Sequence variants of an antibody Fv against an actinomycete carrier domain-containing protein

The target was a carrier domain-containing protein from Actinomycetes: MDSTAIETTVRSVLADQGKLSEDAQAIAADADLYRAGMTSHASVNVMLGLEDEFDIEFPEERLTKATFTSVRSITEAVEAIQND

The starting Fv, numbered sequentially along each chain, was: VH: EVQLVESGGGLVQPGGSLRLSCAASGFTISGDVMNWVRQAPGKGLEWVGEIMPKWLEYTTHYAESVKGRFTISRDDSKNSLYLQMNSLKTEDTAVYYCARTGIGGPSGDEQIGSVDPWGQGTTVTVSS VL: DIVMTQTPLSLSVTPGQPASISCKSSQSVVNKLGLRLLNWVLQKPGQSPQRLIYEVSNRASGVPDRFSGSGSGTDFTLKISRVEAEDVGVYYCMQTLDPLTFGQGTKLEIK

Backbone model:
Amino acid sequence: MDSTAIETTVRSVLADQGKLSEDAQAIAADADLYRAGMTSHASVNVMLGLEDEFDIEFPEERLTKATFTSVRSITEAVEAIQND
Amino acid sequence: EVQLVESGGGLVQPGGSLRLSCAASGFTISGDVMNWVRQAPGKGLEWVGEIMPKWLEYTTHYAESVKGRFTISRDDSKNSLYLQMNSLKTEDTAVYYCARTGIGGPSGDEQIGSVDPWGQGTTVTVSS
Amino acid sequence: DIVMTQTPLSLSVTPGQPASISCKSSQSVVNKLGLRLLNWVLQKPGQSPQRLIYEVSNRASGVPDRFSGSGSGTDFTLKISRVEAEDVGVYYCMQTLDPLTFGQGTKLEIK
Repeated sequence: MDSTAIETTVRSVLADQGKLSEDAQAIAADADLYRAGMTSHASVNVMLGLEDEFDIEFPEERLTKATFTSVRSITEAVEAIQND
Repeated sequence: EVQLVESGGGLVQPGGSLRLSCAASGFTISGDVMNWVRQAPGKGLEWVGEIMPKWLEYTTHYAESVKGRFTISRDDSKNSLYLQMNSLKTEDTAVYYCARTGIGGPSGDEQIGSVDPWGQGTTVTVSS
Repeated sequence: DIVMTQTPLSLSVTPGQPASISCKSSQSVVNKLGLRLLNWVLQKPGQSPQRLIYEVSNRASGVPDRFSGSGSGTDFTLKISRVEAEDVGVYYCMQTLDPLTFGQGTKLEIK
């Protein structure tokens, strides 16, 4: 998938599972999702949703809080995993 | 054999403290969410709290009834989960279970969102 | 918190007859992206809880096929096609979308 298609899907998962205080479709790609209301538990649900949606498994080196900090960091991680 | 074994239960007076342990064998806890769940005599299951894996910085969450009095910790190197209970009340009398919620990932259980295994339970009695 | 509500709270069944247990969540634990974080556990008399069903409808290893789970959105059902004596115990639905919460339990007895 290209980066734009991945980001669109990432934003959809965040809308469903991220529990953000802002609109997941409108939030800036670099905005800190934890400051926008995503809890640790919501992060787990977002990770699970991404693995299901993209049919991927996050490798240990990418499964970090930093990876889940923004739309951009999530999109880059998913893109990298798909290109493995 | 995949197993969780709780220990440390006993009889304690109101206002006292007790520390429970939960040892895992046959699997590693490091990639999953670990829970404490209790069951008062004749009652249903009640979630006590949870501790997130390392990648979520071991963040803990507690039921309102125990917040400020109970502390959950884990030691992934010892494959163990702990519950420190302070300022115990008679309503804390229960069997205490530990249980794993699988979240996938490299170290996590592949049956995502599933709660398994459960320990056998350890009994805490708070009585004057 | 996501509140889980079970009905009935008690069920007395003749061996060989079907049983059905309803579980309703205060909000969806299943989404259109396929994330389904609804589980059932059984606690037999004198035992710890044991996994029965995960992800709405998947039977745990060793669970007989007379057990089936179904549902979507906020409405979930556990069915036992033919109740046997070994099925006695308390059945709990629970969700893992947020911090773990349980239904009140449904006590199944043989009459």

All structures and outcomes reported here were computed predictions, and none was tested experimentally.

The first variant was heavy W55Y + light L35T. Heavy Trp55 lay against target Val44, Met47, Leu63, Thr64 and Phe68 and shared a backbone hydrogen bond with target Lys65; light Leu35 had no consistent contact. Under these changes, the predicted interface became far weaker. No reliable binding mode emerged, possibly because the smaller, more polar tyrosine could not cover this largely hydrophobic patch, although the light change may have contributed.

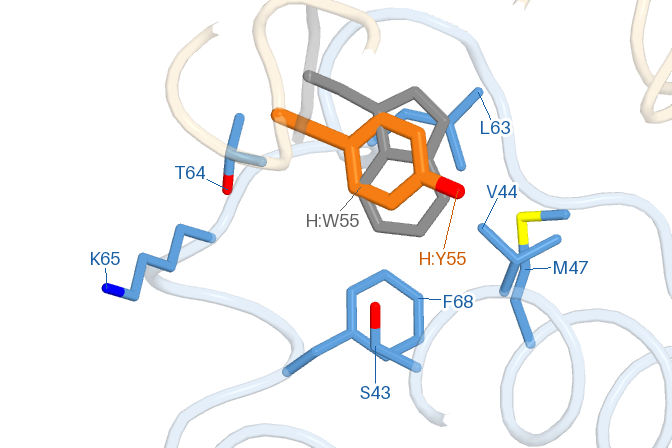
Heavy W55Y near target Val44, Met47, Leu63 and Phe68, with the old side chain gray, the new one orange and target residues blue. Throughout, dashed lines are the polar contacts of just the one model drawn; the text goes by what most predictions agree on, which may be fewer bonds.

In heavy I112V + light L33A, heavy Ile112 had rested on target Leu48, while light Leu33 had grazed target Asp52. Introducing the pair raised predicted binding, and this variant became the parent sequence. Heavy Val112 kept the Leu48 contact, and light Ala33 brushed target Gln17 and Asp52. Removing a leucine from polar surroundings may have helped, but the contacts differed too little to explain the gain.

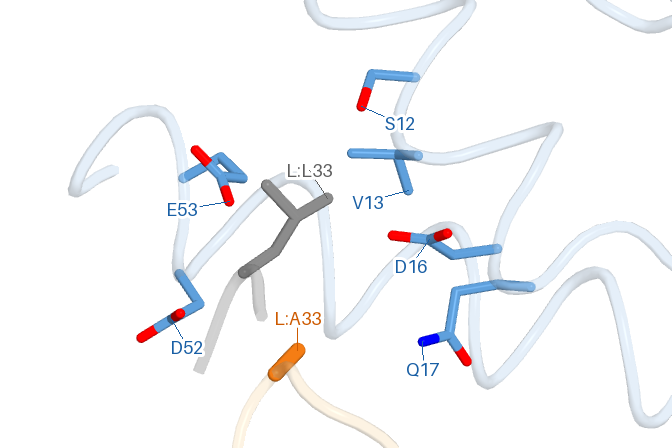
Light L33A near target Gln17 and Asp52.

Heavy G105Y + P106F replaced a glycine that skimmed target Met47 and a proline that lay against target Glu60 and Leu63. The changes rendered the binder less potent in the prediction. Heavy Tyr105 now met Glu60 and Leu63, while heavy Phe106 reached only Glu60. Losing both glycine and proline may have altered the shape of CDR-H3.

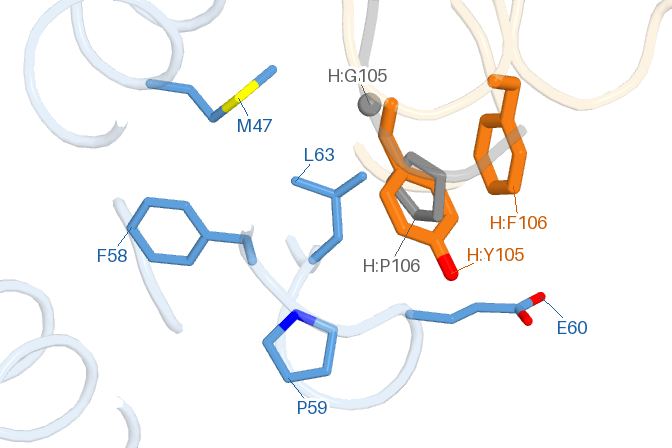
Heavy G105Y + P106F beside target Met47, Glu60 and Leu63.

Heavy Q111G + light P99V changed a glutamine without a regular target partner and a proline seated against target His41. The variant was predicted to bind about as well as the parent sequence and was not kept. Heavy Gly111 remained unengaged and light Val99 only grazed His41. Heavy Trp55 lost target Val44, and heavy Pro106 lost target Glu60 and Leu63, suggesting that these particular contacts were dispensable.

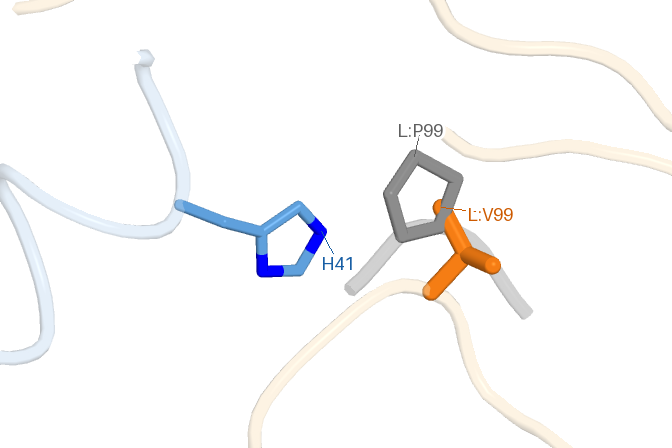
Light P99V beside target His41.

In heavy E50R + S107G, the glutamate had lain against target His41 and hydrogen-bonded to it, while the serine had brushed target Glu60. For this variant, predicted binding deteriorated sharply, and the Fv could not be placed with confidence. Arginine cannot replace a carboxylate as a hydrogen-bond acceptor, a plausible cause that was not separated from the glycine change.

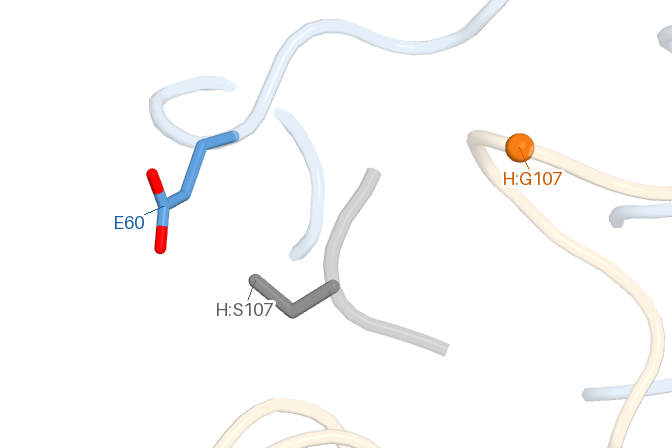
Heavy S107G near target Glu60, superimposed on the parent pose.

Heavy W55I + V112Y altered the tryptophan spanning target Ser43, Val44, Met47, Leu63, Thr64 and Phe68, and the valine on target Leu48. Carrying both changes, the Fv was expected to be a far weaker binder than the parent sequence. No dependable complex was obtained. Isoleucine lacks the broad indole face, and tyrosine may have been too bulky beside Leu48.

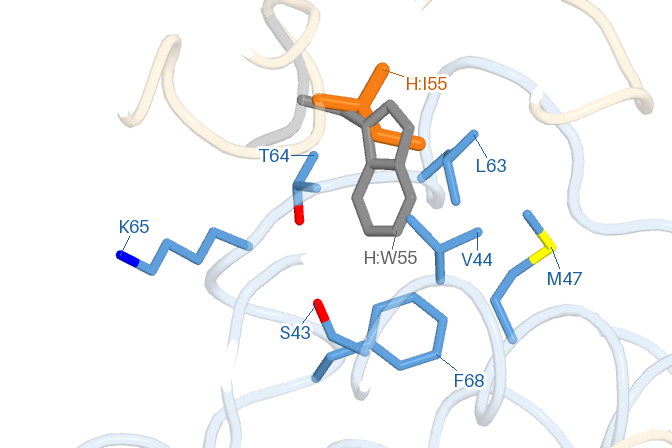
Heavy W55I near target Val44, Met47 and Phe68, superimposed on the parent pose.

Heavy I103N + light P99G replaced side chains touching target Val44 and His41, respectively. The modelled interface became much weaker. Heavy Asn103 left Val44 and merely skimmed target Met47, light Gly99 made a backbone hydrogen bond to His41, and heavy Pro106 lost its contacts. A polar amide was probably a poor partner for valine, and glycine may also have loosened CDR-L3.

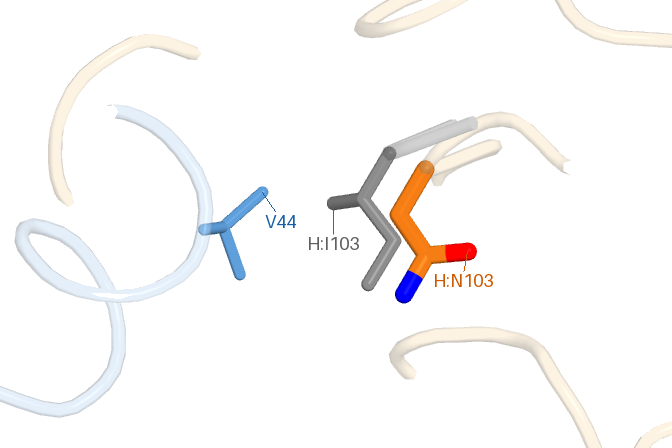
Heavy I103N beside target Val44.

In heavy E50Y + light P99L, both original residues had contacted target His41, the glutamate with a hydrogen bond. Introducing the pair greatly lowered predicted binding and left the docking uncertain. Two larger side chains may have crowded the histidine while depriving it of its carboxylate partner.

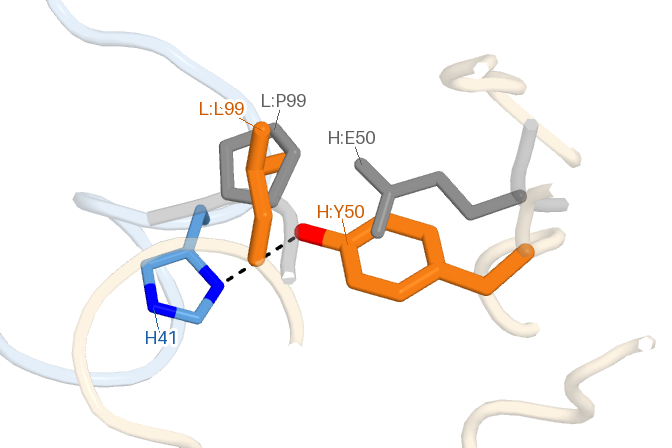
Heavy E50Y + light P99L around target His41.

Heavy E50Q + W55R changed the glutamate bonded to target His41 and the tryptophan covering the patch around target Met47 and Phe68. This rendered the binder far less potent in the prediction, with no well-defined complex. A charged arginine would be costly to bury on that nonpolar surface, so the effect of the milder glutamine change could not be judged.

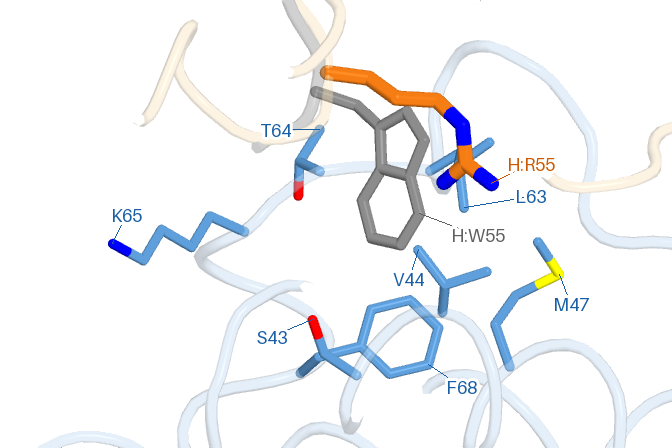
Heavy W55R near target Met47, Leu63 and Phe68, superimposed on the parent pose.

In heavy I103V + S107R, the isoleucine had rested on target Val44 and the serine had lightly touched target Glu60. The changes were predicted to make the Fv bind much worse. Heavy Val103 still reached Val44, heavy Arg107 found no stable partner, and heavy Pro106 lost target Glu60 and Leu63. That loss had been tolerated earlier, so the contacts did not account for the size of the decline.

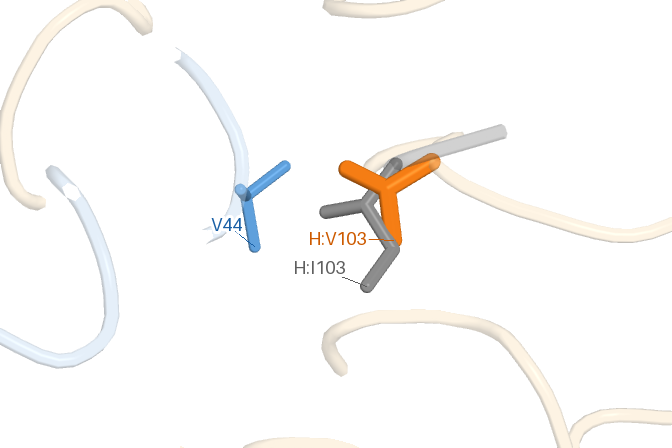
Heavy I103V beside target Val44.

Heavy M52H + E57Y replaced residues lying against target Ser40 and Lys65, respectively. For this variant, computed binding deteriorated severely, and no trustworthy orientation was found. Tyrosine removed a negative charge beside the lysine, and histidine made a nonpolar position polar; either could have been responsible.

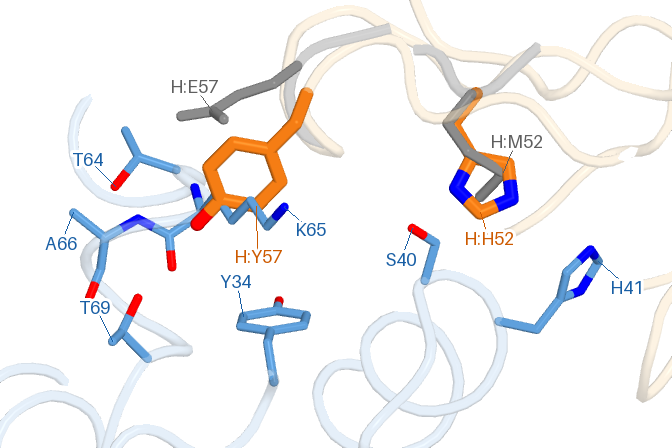
Heavy M52H + E57Y near target Ser40, His41 and Lys65, superimposed on the parent pose.

In heavy V112Y + light T96N, the valine had contacted target Leu48 and the threonine had grazed target His41. Carrying these changes, the Fv was a far weaker predicted binder than the parent sequence. Heavy Tyr112 only brushed target Leu48 and Glu51. Hydrogen bonds appeared between the light Asn96 backbone and His41 and between heavy Thr59 and target Ser40, but heavy Trp55 and Pro106 lost contacts. Both variants containing heavy Tyr112 fared poorly, consistent with limited room there.

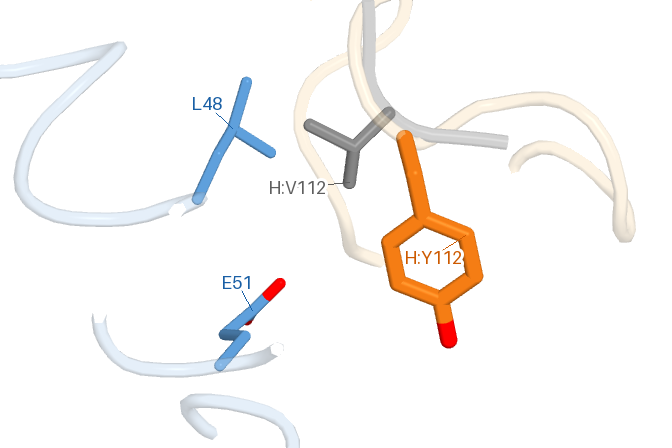
Heavy V112Y near target Leu48 and Glu51, with the parent binder superimposed on the new pose.

Heavy M52F + light P99K changed the methionine on target Ser40 and the proline on target His41. The predicted interface became stronger, and this variant became the parent sequence. Heavy Phe52 touched both Ser40 and His41, heavy Thr59 gained a hydrogen bond to Ser40, and light Lys99 only skimmed His41. The phenyl ring's wider coverage was a plausible reason, although the changes were not tested separately.

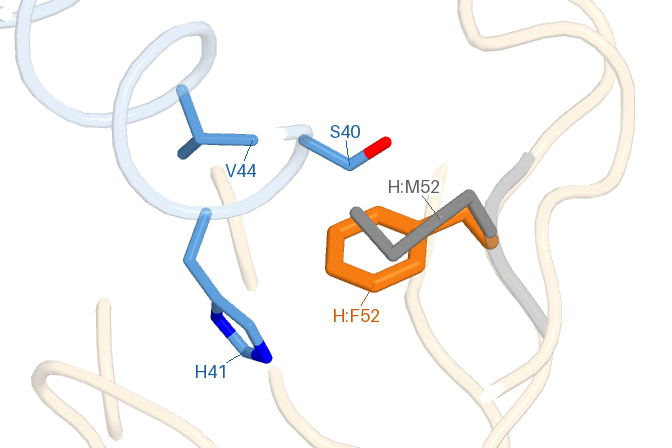
Heavy M52F beside target Ser40, His41 and Val44.

In light K32H + D98N, the lysine had lain along target Asp16 and Gln17, and the aspartate had marginal contact with target Lys19 and His41. Introducing the pair sharply lowered predicted binding. Light His32 touched target Val13, Asp16 and Gln17, hydrogen-bonding to the last, and light Asn98 hydrogen-bonded to His41. Meanwhile, heavy Glu50 lost its packing against His41, and heavy Trp55 lost target Ser43. Removing charges complementary to Asp16 and Lys19 may have outweighed the added bonds.

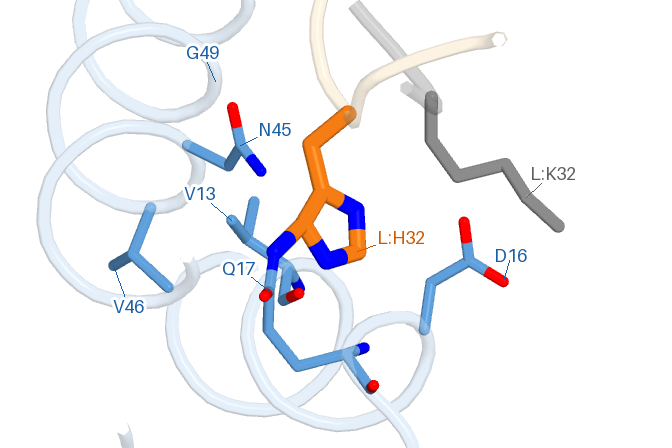
Light K32H near target Val13, Asp16 and Gln17.

Light N31T + A33H replaced an asparagine that touched target Gln17 and hydrogen-bonded to target Asn45, and an alanine against target Asp52. The changes were predicted to make the Fv bind better and were carried into the parent sequence. Light Thr31 hydrogen-bonded to Gln17, while light His33 hydrogen-bonded to target Ser12 and Glu53 and lay against Val13 and Asp16. Light Lys32 added a backbone hydrogen bond to Asp16, and light Leu35 reached Gln17. Together, the changes probably fitted CDR-L1 more closely to this polar helical surface.

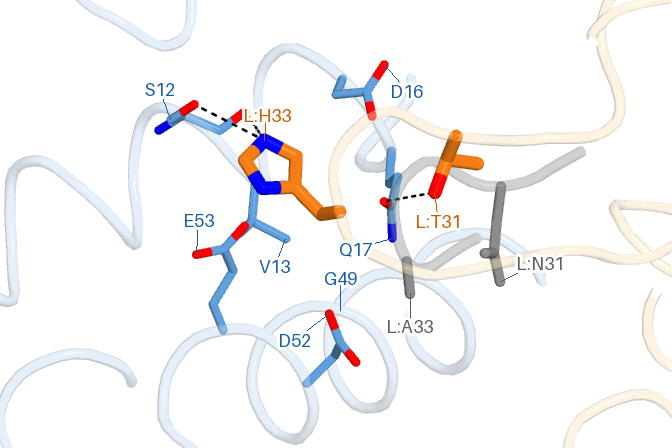
Light N31T + A33H near target Ser12, Asp16, Gln17 and Glu53.

In heavy G105R + G108H, the first glycine had grazed target Met47 and Leu63, and the second had no lasting contact. The changes left predicted potency about the same and were not kept. Heavy Arg105 lay across Met47 and Leu63, formed a salt bridge with target Glu51 and hydrogen-bonded to the target Phe58 backbone. Heavy His108 stayed unengaged, and heavy Pro106 lost target Glu60. The cost of ordering and desolvating arginine may have offset its contacts.

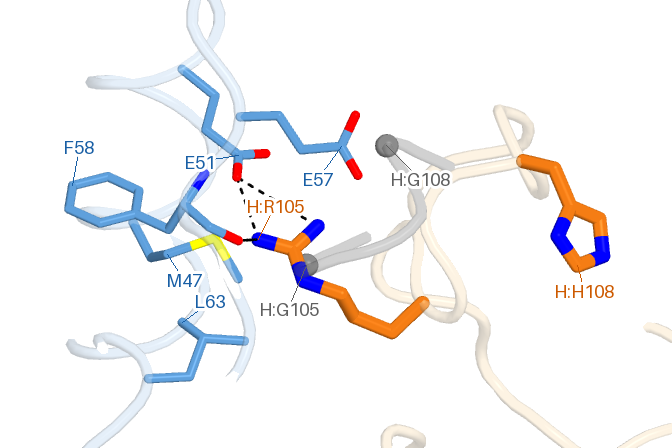
Heavy G105R + G108H near target Met47, Glu51, Phe58 and Leu63, with the parent binder superimposed on the new pose.

Heavy G105S + light K99R changed the same glycine near target Met47 and Leu63, and the lysine that brushed target His41. Predicted binding persisted essentially unchanged, and the parent sequence was retained. Heavy Ser105 had no consistent partner, light Arg99 made a backbone hydrogen bond to His41, and heavy Pro106 lost target Glu60. Neither new side chain appeared to contribute much.

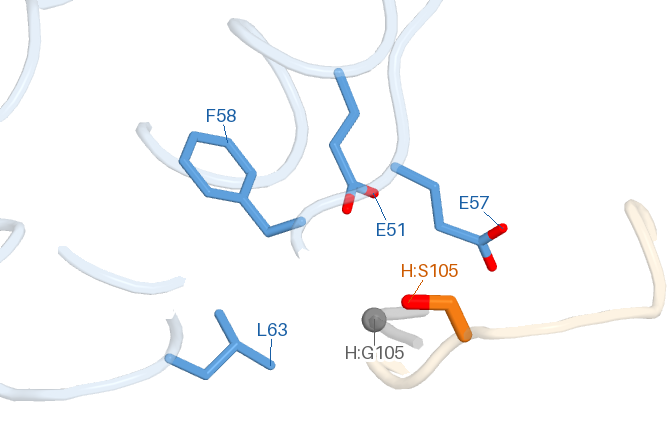
Heavy G105S near target Glu51, Phe58 and Leu63.

The best design carried heavy M52F + I112V and light N31T + L33H + P99K, and was predicted to bind far better than the starting Fv: VH: EVQLVESGGGLVQPGGSLRLSCAASGFTISGDVMNWVRQAPGKGLEWVGEIFPKWLEYTTHYAESVKGRFTISRDDSKNSLYLQMNSLKTEDTAVYYCARTGIGGPSGDEQVGSVDPWGQGTTVTVSS VL: DIVMTQTPLSLSVTPGQPASISCKSSQSVVTKHGLRLLNWVLQKPGQSPQRLIYEVSNRASGVPDRFSGSGSGTDFTLKISRVEAEDVGVYYCMQTLDKLTFGQGTKLEIK

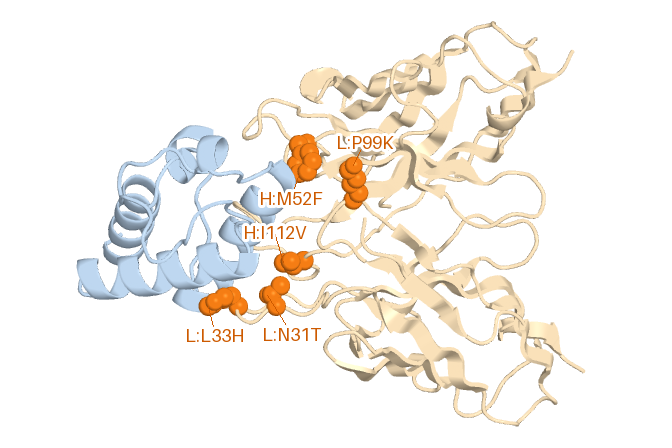
The final complex, with the target pale blue, the binder pale orange and side chains that differ from the start as orange spheres.

Because changes came in pairs, preferences at single positions remained inferences. In the heavy chain, the predictions favored Trp55 on the hydrophobic patch around target Val44, Met47, Leu63 and Phe68, with the Glu50 carboxylate and the nonpolar Phe52 ring at target His41. They also favored acidic heavy Glu57 beside target Lys65, aliphatic heavy Ile103 on target Val44, and compact heavy Val112 on target Leu48. In the light chain, they favored hydrogen-bonding Thr31 and His33 facing target Gln17, Ser12 and Glu53, and charged Lys32 and Asp98 opposite target Asp16 and Lys19. Heavy position 105 and light position 99 each tolerated several side chains.

The predictions disfavored variants that replaced heavy Glu50, Trp55 or Ile103, put aromatic rings at heavy position 112 or at 105 and 106 together, or removed complementary charges. Additional contacts alone did not ensure stronger predicted binding.